# Changing a nanobody's loops against a polymerase beta nucleotidyltransferase domain protein

The target, a polymerase beta nucleotidyltransferase domain-containing protein from candidate phyla bacteria: MTDKEMKKRIKQIIFRHLPPKEYQVFLYGSRVTGKAWQWSDYDVGIMGKKPVPTMTLVEIEDDLENSDLPVMVEVVDFYKVGESFKQLALQKVESWN

The starting binder, a 124-residue nanobody (VHH): QVQLVESGGGLVQAGDSLRLACAASGITSLIRKYGWFRQAPGKEREYIARISRNGRKTYYADSVKGRYTISRDNAKNTAYLQMNSLKPEDTANYYCAARSYLDGPKSGDLFHYWGQGTQVTVSS

Modelled complex:
């Protein structure tokens, strides 16, 4: 499974649960900075005007875990992160919506 | 909100097996993932294993892959690290770590809750 195929599958799973007009979804971390290797995690951020409901995050994570993706996907609600982490991570992202 | 207590460490011989447990208390229904770290004297802390919420996805460092198995029992709010074919190089203080859905990362570490550690000593 290629990087492009993994991204497409991850997007499909996430947007089944999240309204794309209310939440920005983006890739960050090693897959964007160019430091990823073949099996690196996908670090996916979600940002809205309100936090993602906890049960929505659980459902997204369960669907990702139950998928045939060969890698781990780390989904983070950026509403809940510390400001220093947010500022560093948002320096380089790949927007998905 | 979550407290972690490791157990199961001790002194063993090279080639032996050992099982560590990490008992979680507090708001345990929202624990997203567990990880295991170790730190040998004079060395940096090493990230060695991680398990997802329902246990279907795992990570292992190359230094332990094939010898260690992480698992979790969500009914008991406990994570485990089964360590087989132990070597003197595995001697370290072993720490359990966890992350909840209620807390995001603050500095780049994806785990917010840490136990005090349990010592594993492997003699030749």
């Amino acid at each position: 499974m290629t990087d492009k195929e993994m991204k497409k599958r991850i997007k499909q799973i996430i947007f089944r649960h999240l309204p794309p007009k209310e939440y920005q979804v983006f890739l960050y971390g090693s897959r964007v900075t160019g430091k990823a290797w073949q099996w690196s995690d996908y670090d996916v951020g979600i940002m809205g005007k309100k936090p993602v409901p906890t049960m929505t995050l659980v459902e997204i994570e369960d669907d990702l875990e139950n998928s045939d993706l060969p890698v781990m996907v780390e989904v983070v609600d950026f509403y809940k992160v510390g400001e220093s982490f947010k500022q560093l991570a948002l320096q380089k992202v790949e927007s998905w919506n | 909100q979550v407290q972690l207590v490791e157990s199961g460490g001790g002194l063993v011989q090279a080639g032996d097996s050992l099982r560590l447990a990490c008992a979680a208390s507090g708001i345990t229904s929202l624990i997203r993932k567990y990880g295991w770290f170790r730190q040998a004297p004079g060395k940096e802390r090493e990230y060695i294993a991680r398990i997802s919420r329902n246990g279907r996805k795992t990570y292992y460092a190359d230094s332990v892959k094939g010898r260690y198995t992480i698992s979790r029992d969500n009914a008991k709010n406990t994570a485990y690290l089964q360590m087989n074919s132990l070597k003197p190089e595995d001697t370290a203080n072993y720490y359990c770590a966890a992350r909840s859905y209620l807390d995001g990362p603050k500095s780049g570490d994806l785990f917010h809750y840490w136990g005090q550690g349990t010592q594993v000593t492997v003699s030749s």

Residues are numbered sequentially along each chain, without an antibody numbering scheme. The site on the target includes a helix bearing Leu57, Val58, Glu61, Asp62 and Glu65, a loop and strand running through Met72 to Val76, and the stretch from Lys80 to Phe85. All three of the nanobody's binding loops (CDRs) reach it.

Every structure and outcome here is a computer prediction, not a measurement. Each round alters the best design so far, called the parent.

## Round 1: R53S

Arg53, in the binder's CDR2, forms a salt bridge with target Asp62 and a backbone hydrogen bond to Glu65. Per the model, R53S probably lowers affinity sharply. The variant has no reliable docked structure, but serine is short and neutral, so the lost charge pair is a plausible cause.

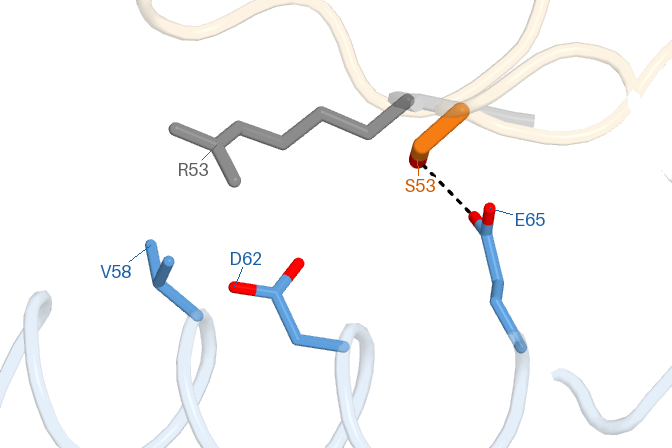
R53S near target Val58, Asp62 and Glu65, with the old side chain gray, the new one orange and the target's residues blue. Only one of the repeated predictions is pictured each time, with dashes for its possible hydrogen bonds; only those that persist from model to model count as bonds in the text.

## Round 2: L30P/R32M

In CDR1, Leu30 grazes target Thr54, while Arg32 pairs with Glu61 and hydrogen-bonds to the Val75 backbone. The variant's predicted binding falls far below the parent's, and the model cannot place it confidently. Methionine removes a charge and proline constrains the loop; either could be responsible.

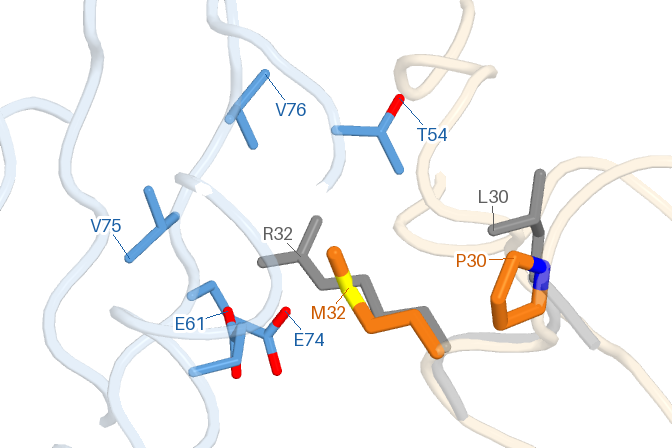
L30P/R32M near target Thr54, Glu61, Glu74, Val75 and Val76.

## Round 3: N54L

Asn54 in CDR2 hydrogen-bonds to target Glu65 and Asn66 and rests against Glu65. As a variant of the parent, N54L is predicted to be a stronger binder, and it is carried forward.

Leucine packs against target Asp62 and Glu65 and keeps the backbone bond to Glu65, which the backbones of binder Gly55 and Arg56 now also engage. Covering the helix surface seems more useful here than asparagine's side-chain bonds, for which water competes.

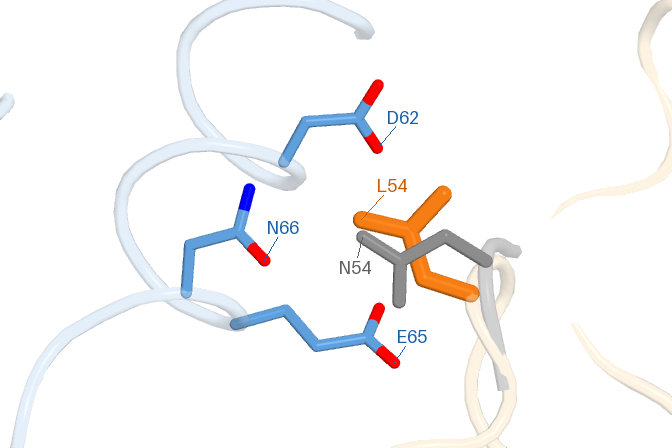
N54L near target Asp62, Glu65 and Asn66.

## Round 4: K57F

The binder's Lys57, in CDR2, hydrogen-bonds to the backbone of target Glu65 and Leu69 and lies against Met72. Per the model, K57F probably boosts affinity, so the parent now carries N54L/K57F.

The ring contacts target Glu65, Pro70, Val71 and Met72, and binder Arg56 gains bonds to the target's backbone. A broad aromatic face likely covers this largely nonpolar patch better than a flexible lysine.

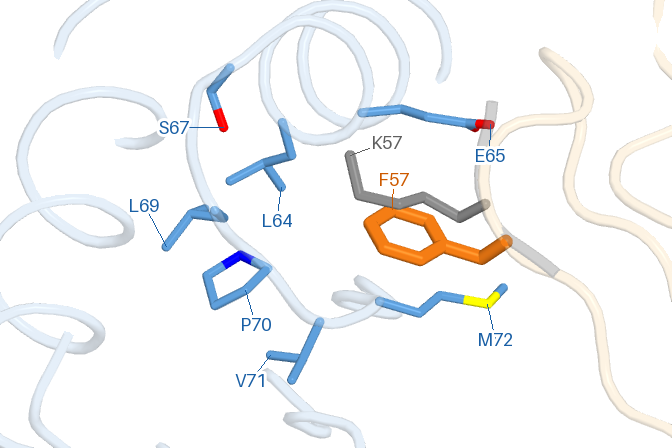
K57F near target Glu65, Leu69, Pro70, Val71 and Met72.

## Round 5: R53S

In the current parent, Arg53 still forms its salt bridge with target Asp62. The R53S variant's modelled binding greatly underperforms the parent's. Serine hydrogen-bonds to target Glu65, and binder Arg99 finds Glu74, but neither appears to replace the bridge to Asp62. The same change has now been costly in two backgrounds.

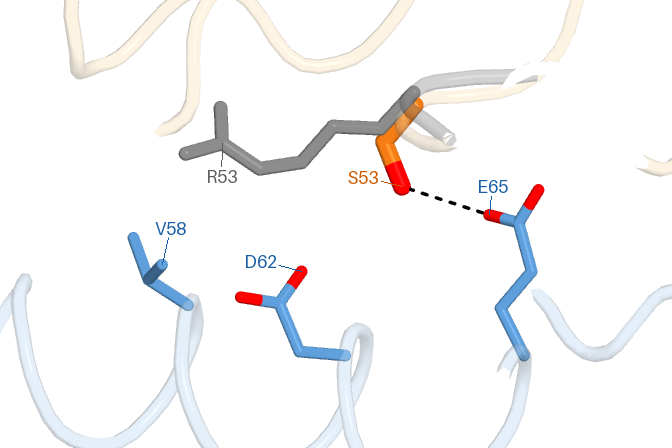
R53S near target Val58, Asp62 and Glu65.

## Round 6: Y101F

Tyr101 in CDR3 lies on target Leu57, Val58 and Glu61, and hydrogen-bonds to Glu61. Y101F is expected to be about as effective a binder as the parent, which stays. Phenylalanine keeps the packing without the hydrogen bond, suggesting that the hydroxyl adds little.

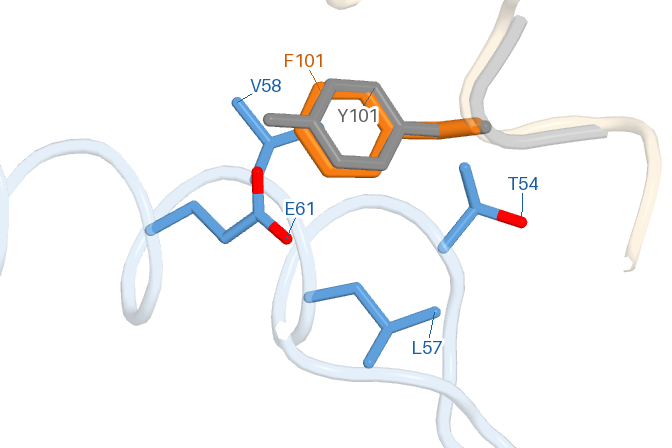
Y101F near target Thr54, Leu57, Val58 and Glu61.

## Round 7: Y101Q

Glutamine now replaces the same tyrosine over target Leu57, Val58 and Glu61. Per the model, Y101Q probably lowers affinity by a wide margin. It still touches Leu57 and Val58 and hydrogen-bonds to Glu61, but no longer packs against that glutamate. Together with Y101F, this suggests that the ring's broad surface matters much more than the polar bond.

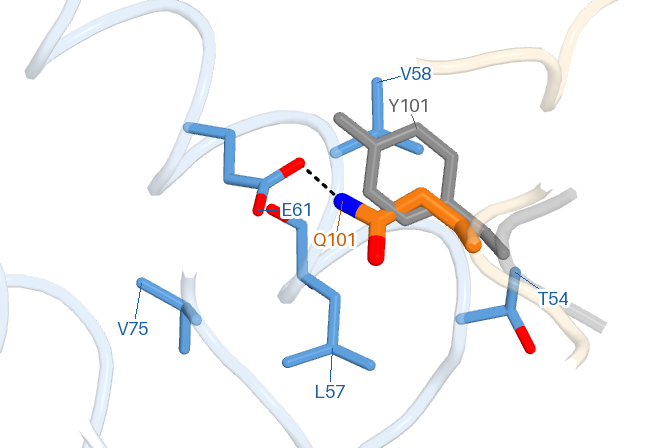
Y101Q near target Thr54, Leu57, Val58, Glu61 and Val75.

## Round 8: G104E

Gly104 in CDR3 only brushes target Lys80. The G104E variant's computed binding parallels the parent's, and the change is not kept. Glutamate leans on Lys80 without forming a salt bridge, and this extra contact appears to be worth little.

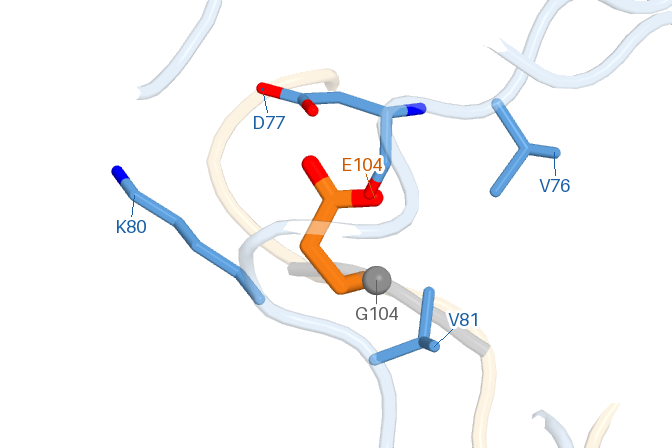
G104E near target Val76, Asp77, Lys80 and Val81.

## Round 9: S52R

Ser52 in CDR2 hydrogen-bonds to target Glu65 and touches Met72. S52R is predicted to be a weaker binder than the parent.

Arginine reaches target Glu61, and binder Arg32 gains a salt bridge with Glu74. However, the serine's hydrogen bond disappears, as do the links from binder Arg50, Phe57 and Pro105 to target Asp41, Pro70 and Gly82, respectively. The bulky side chain probably shifts the fit, costing more than the new charge pairs return.

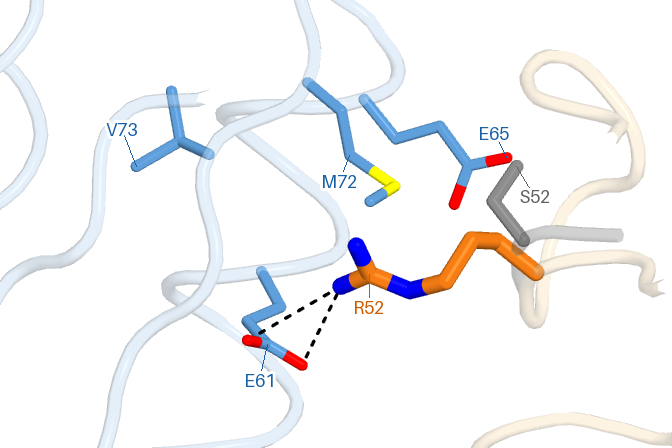
S52R near target Glu61, Glu65, Met72 and Val73.

## Round 10: G55F/R56Y

In CDR2, the backbones of Gly55 and Arg56 bond to target Glu65. Arg56 also packs on that residue and hydrogen-bonds to the backbone of Glu65, Ser67 and Leu69. Per the model, G55F/R56Y probably weakens binding severely, and no dependable pose emerges. The turn may need glycine's flexibility, arginine's hydrogen bonds or both; the paired changes cannot be separated.

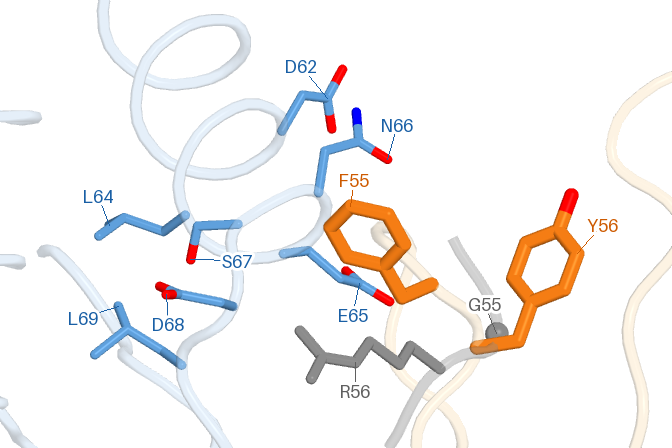
G55F/R56Y, overlaid on the parent's pose, near target Asp62 and Leu64 through Leu69.

## Round 11: L54H

The binder's Leu54 covers target Asp62 and Glu65, with a backbone bond to Glu65. The L54H variant's predicted binding roughly matches the parent's, so leucine stays. Histidine preserves these contacts and adds a hydrogen bond to Asp62. The packing that both residues share, and that asparagine lacked at Asp62, seems to count for more than polarity.

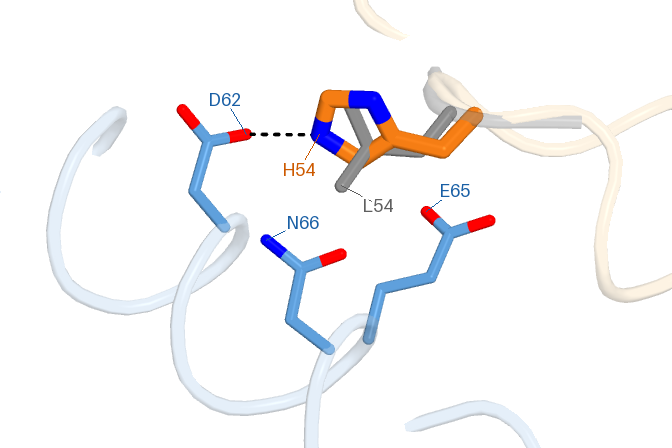
L54H near target Asp62, Glu65 and Asn66.

## Round 12: R32K/K106Q

Arg32 in CDR1 pairs with target Glu61 and bonds to the Val75 backbone, while Lys106 in CDR3 scarcely reaches Gly82. The double variant is modelled as a stronger binder than the parent, and both changes are carried forward.

Lys32 retains arginine's contacts and adds packing and a salt bridge with target Glu74. Gln106 settles against Gly82, hydrogen-bonds to the backbone of Lys80 and Gly82, and bonds backbone to backbone with Phe85. Both offer plausible gains, but neither is tested alone.

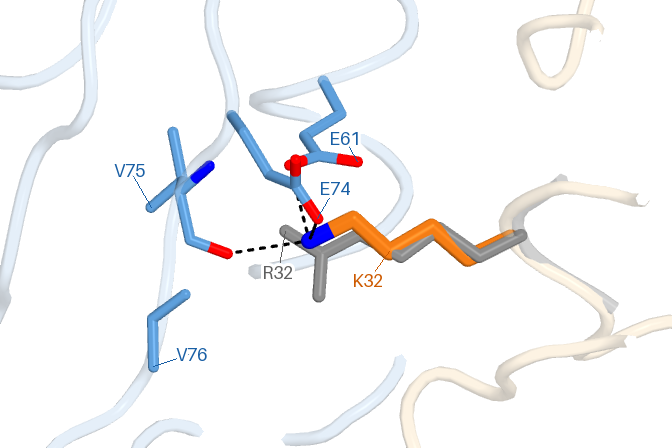
R32K near target Glu61, Glu74, Val75 and Val76.

## Round 13: F57Y

The binder's Phe57 rests on target Glu65, Pro70, Val71 and Met72. Per the model, F57Y probably leaves affinity about where it is, and phenylalanine stays. Tyrosine keeps the packing and adds hydrogen bonds to the backbone of target Leu69 and Val71. These may only repay the cost of taking the hydroxyl out of water.

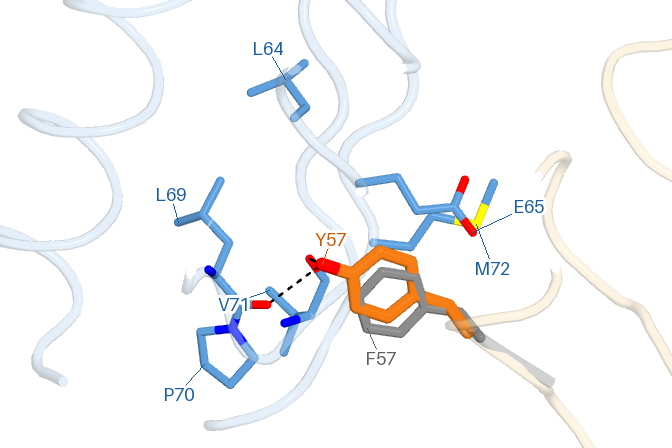
F57Y near target Glu65, Leu69, Pro70, Val71 and Met72.

## Round 14: F57D

Aspartate now replaces the ring that spans target Glu65 and Pro70 to Met72. The F57D variant's predicted binding badly underperforms the parent's. Only the packing on Met72 survives, and the new carboxylate sits close to that of target Glu65. Binder Arg56 also loses its bonds to target Ser67 and Leu69. Charge repulsion and lost nonpolar contact likely compound each other.

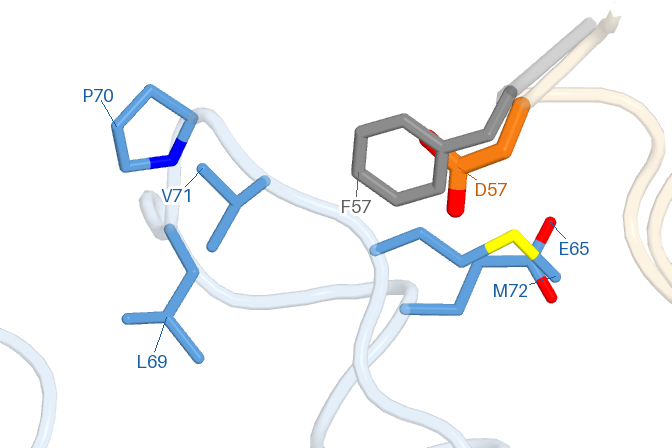
F57D near target Glu65, Leu69, Pro70, Val71 and Met72.

## Round 15: Y101F

In this parent, Tyr101 packs on target Leu57, Val58 and Glu61, hydrogen-bonds to Glu61, and makes a backbone bond to Lys80. As a variant of it, Y101F is predicted to bind about equally well and is not adopted. Both hydrogen bonds go while the packing remains, again pointing to the ring as the useful part.

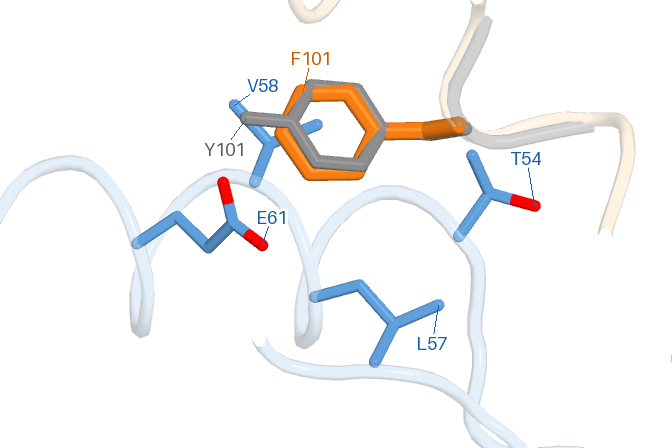
Y101F near target Thr54, Leu57, Val58 and Glu61.

## Round 16: G104P

The binder's Gly104 makes only glancing contact with target Lys80 and Val81. Per the model, G104P probably does not alter affinity appreciably, so glycine stays. Proline packs against both residues, while binder Tyr101 loses its backbone bond to Lys80. With glutamate also neutral in effect, this position looks tolerant.

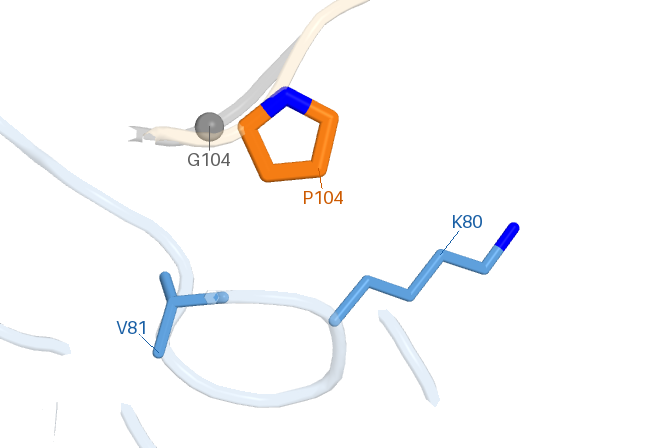
G104P near target Lys80 and Val81.

## Round 17: Y101K

Lysine replaces the binder tyrosine that covers target Leu57, Val58 and Glu61. The Y101K variant's computed binding falls far short of the parent's, with no trustworthy pose to inspect. Although lysine could in principle pair with Glu61, it probably cannot substitute for a ring on the nonpolar surface, much as glutamine could not.

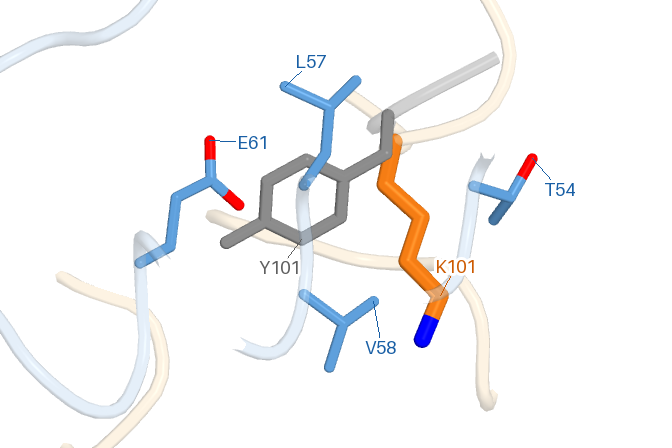
Y101K near target Thr54, Leu57, Val58 and Glu61.

## The design with R32K/N54L/K57F/K106Q

The best design comes from round 12. Its interface is modelled with confidence, and it is predicted to bind far better than the starting nanobody.

Its sequence: QVQLVESGGGLVQAGDSLRLACAASGITSLIKKYGWFRQAPGKEREYIARISRLGRFTYYADSVKGRYTISRDNAKNTAYLQMNSLKPEDTANYYCAARSYLDGPQSGDLFHYWGQGTQVTVSS

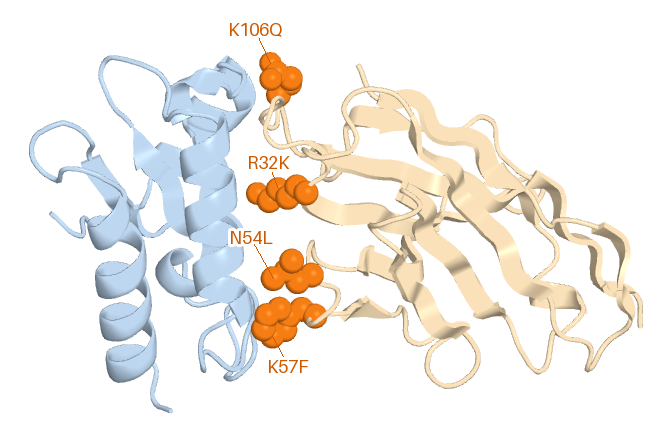
The whole final complex, with the target pale blue, the binder pale orange and the side chains that differ from the start as orange spheres.

## What the target wants

The predictions favor positive charges facing the target's acidic residues, with aromatic rings on its nonpolar patches. Binder Arg53 pairs with target Asp62, and Lys32 with Glu61 and Glu74. Binder Lys33 and Arg50 also form salt bridges, though neither is varied.

Phenylalanine or tyrosine suits binder position 57, over target Pro70 to Met72, and position 101, over target Leu57 and Val58. Binder position 54 favors leucine or histidine lying against target Asp62 and Glu65. In CDR3, the untested Pro105 packs on target Val76, Val81 and Phe85, and Gln106, favored together with Lys32, bonds to the nearby target backbone. Position 104 accepts glycine, glutamate or proline alike.

On the binder, the predictions disfavor serine at 53, arginine in place of the small Ser52, aspartate at 57, and glutamine or lysine at 101, as well as the pairs L30P/R32M and G55F/R56Y. Extra hydrogen bonds alone bring no clear predicted gain at 54 or 57, where a side chain that covers the target's surface appears to matter more.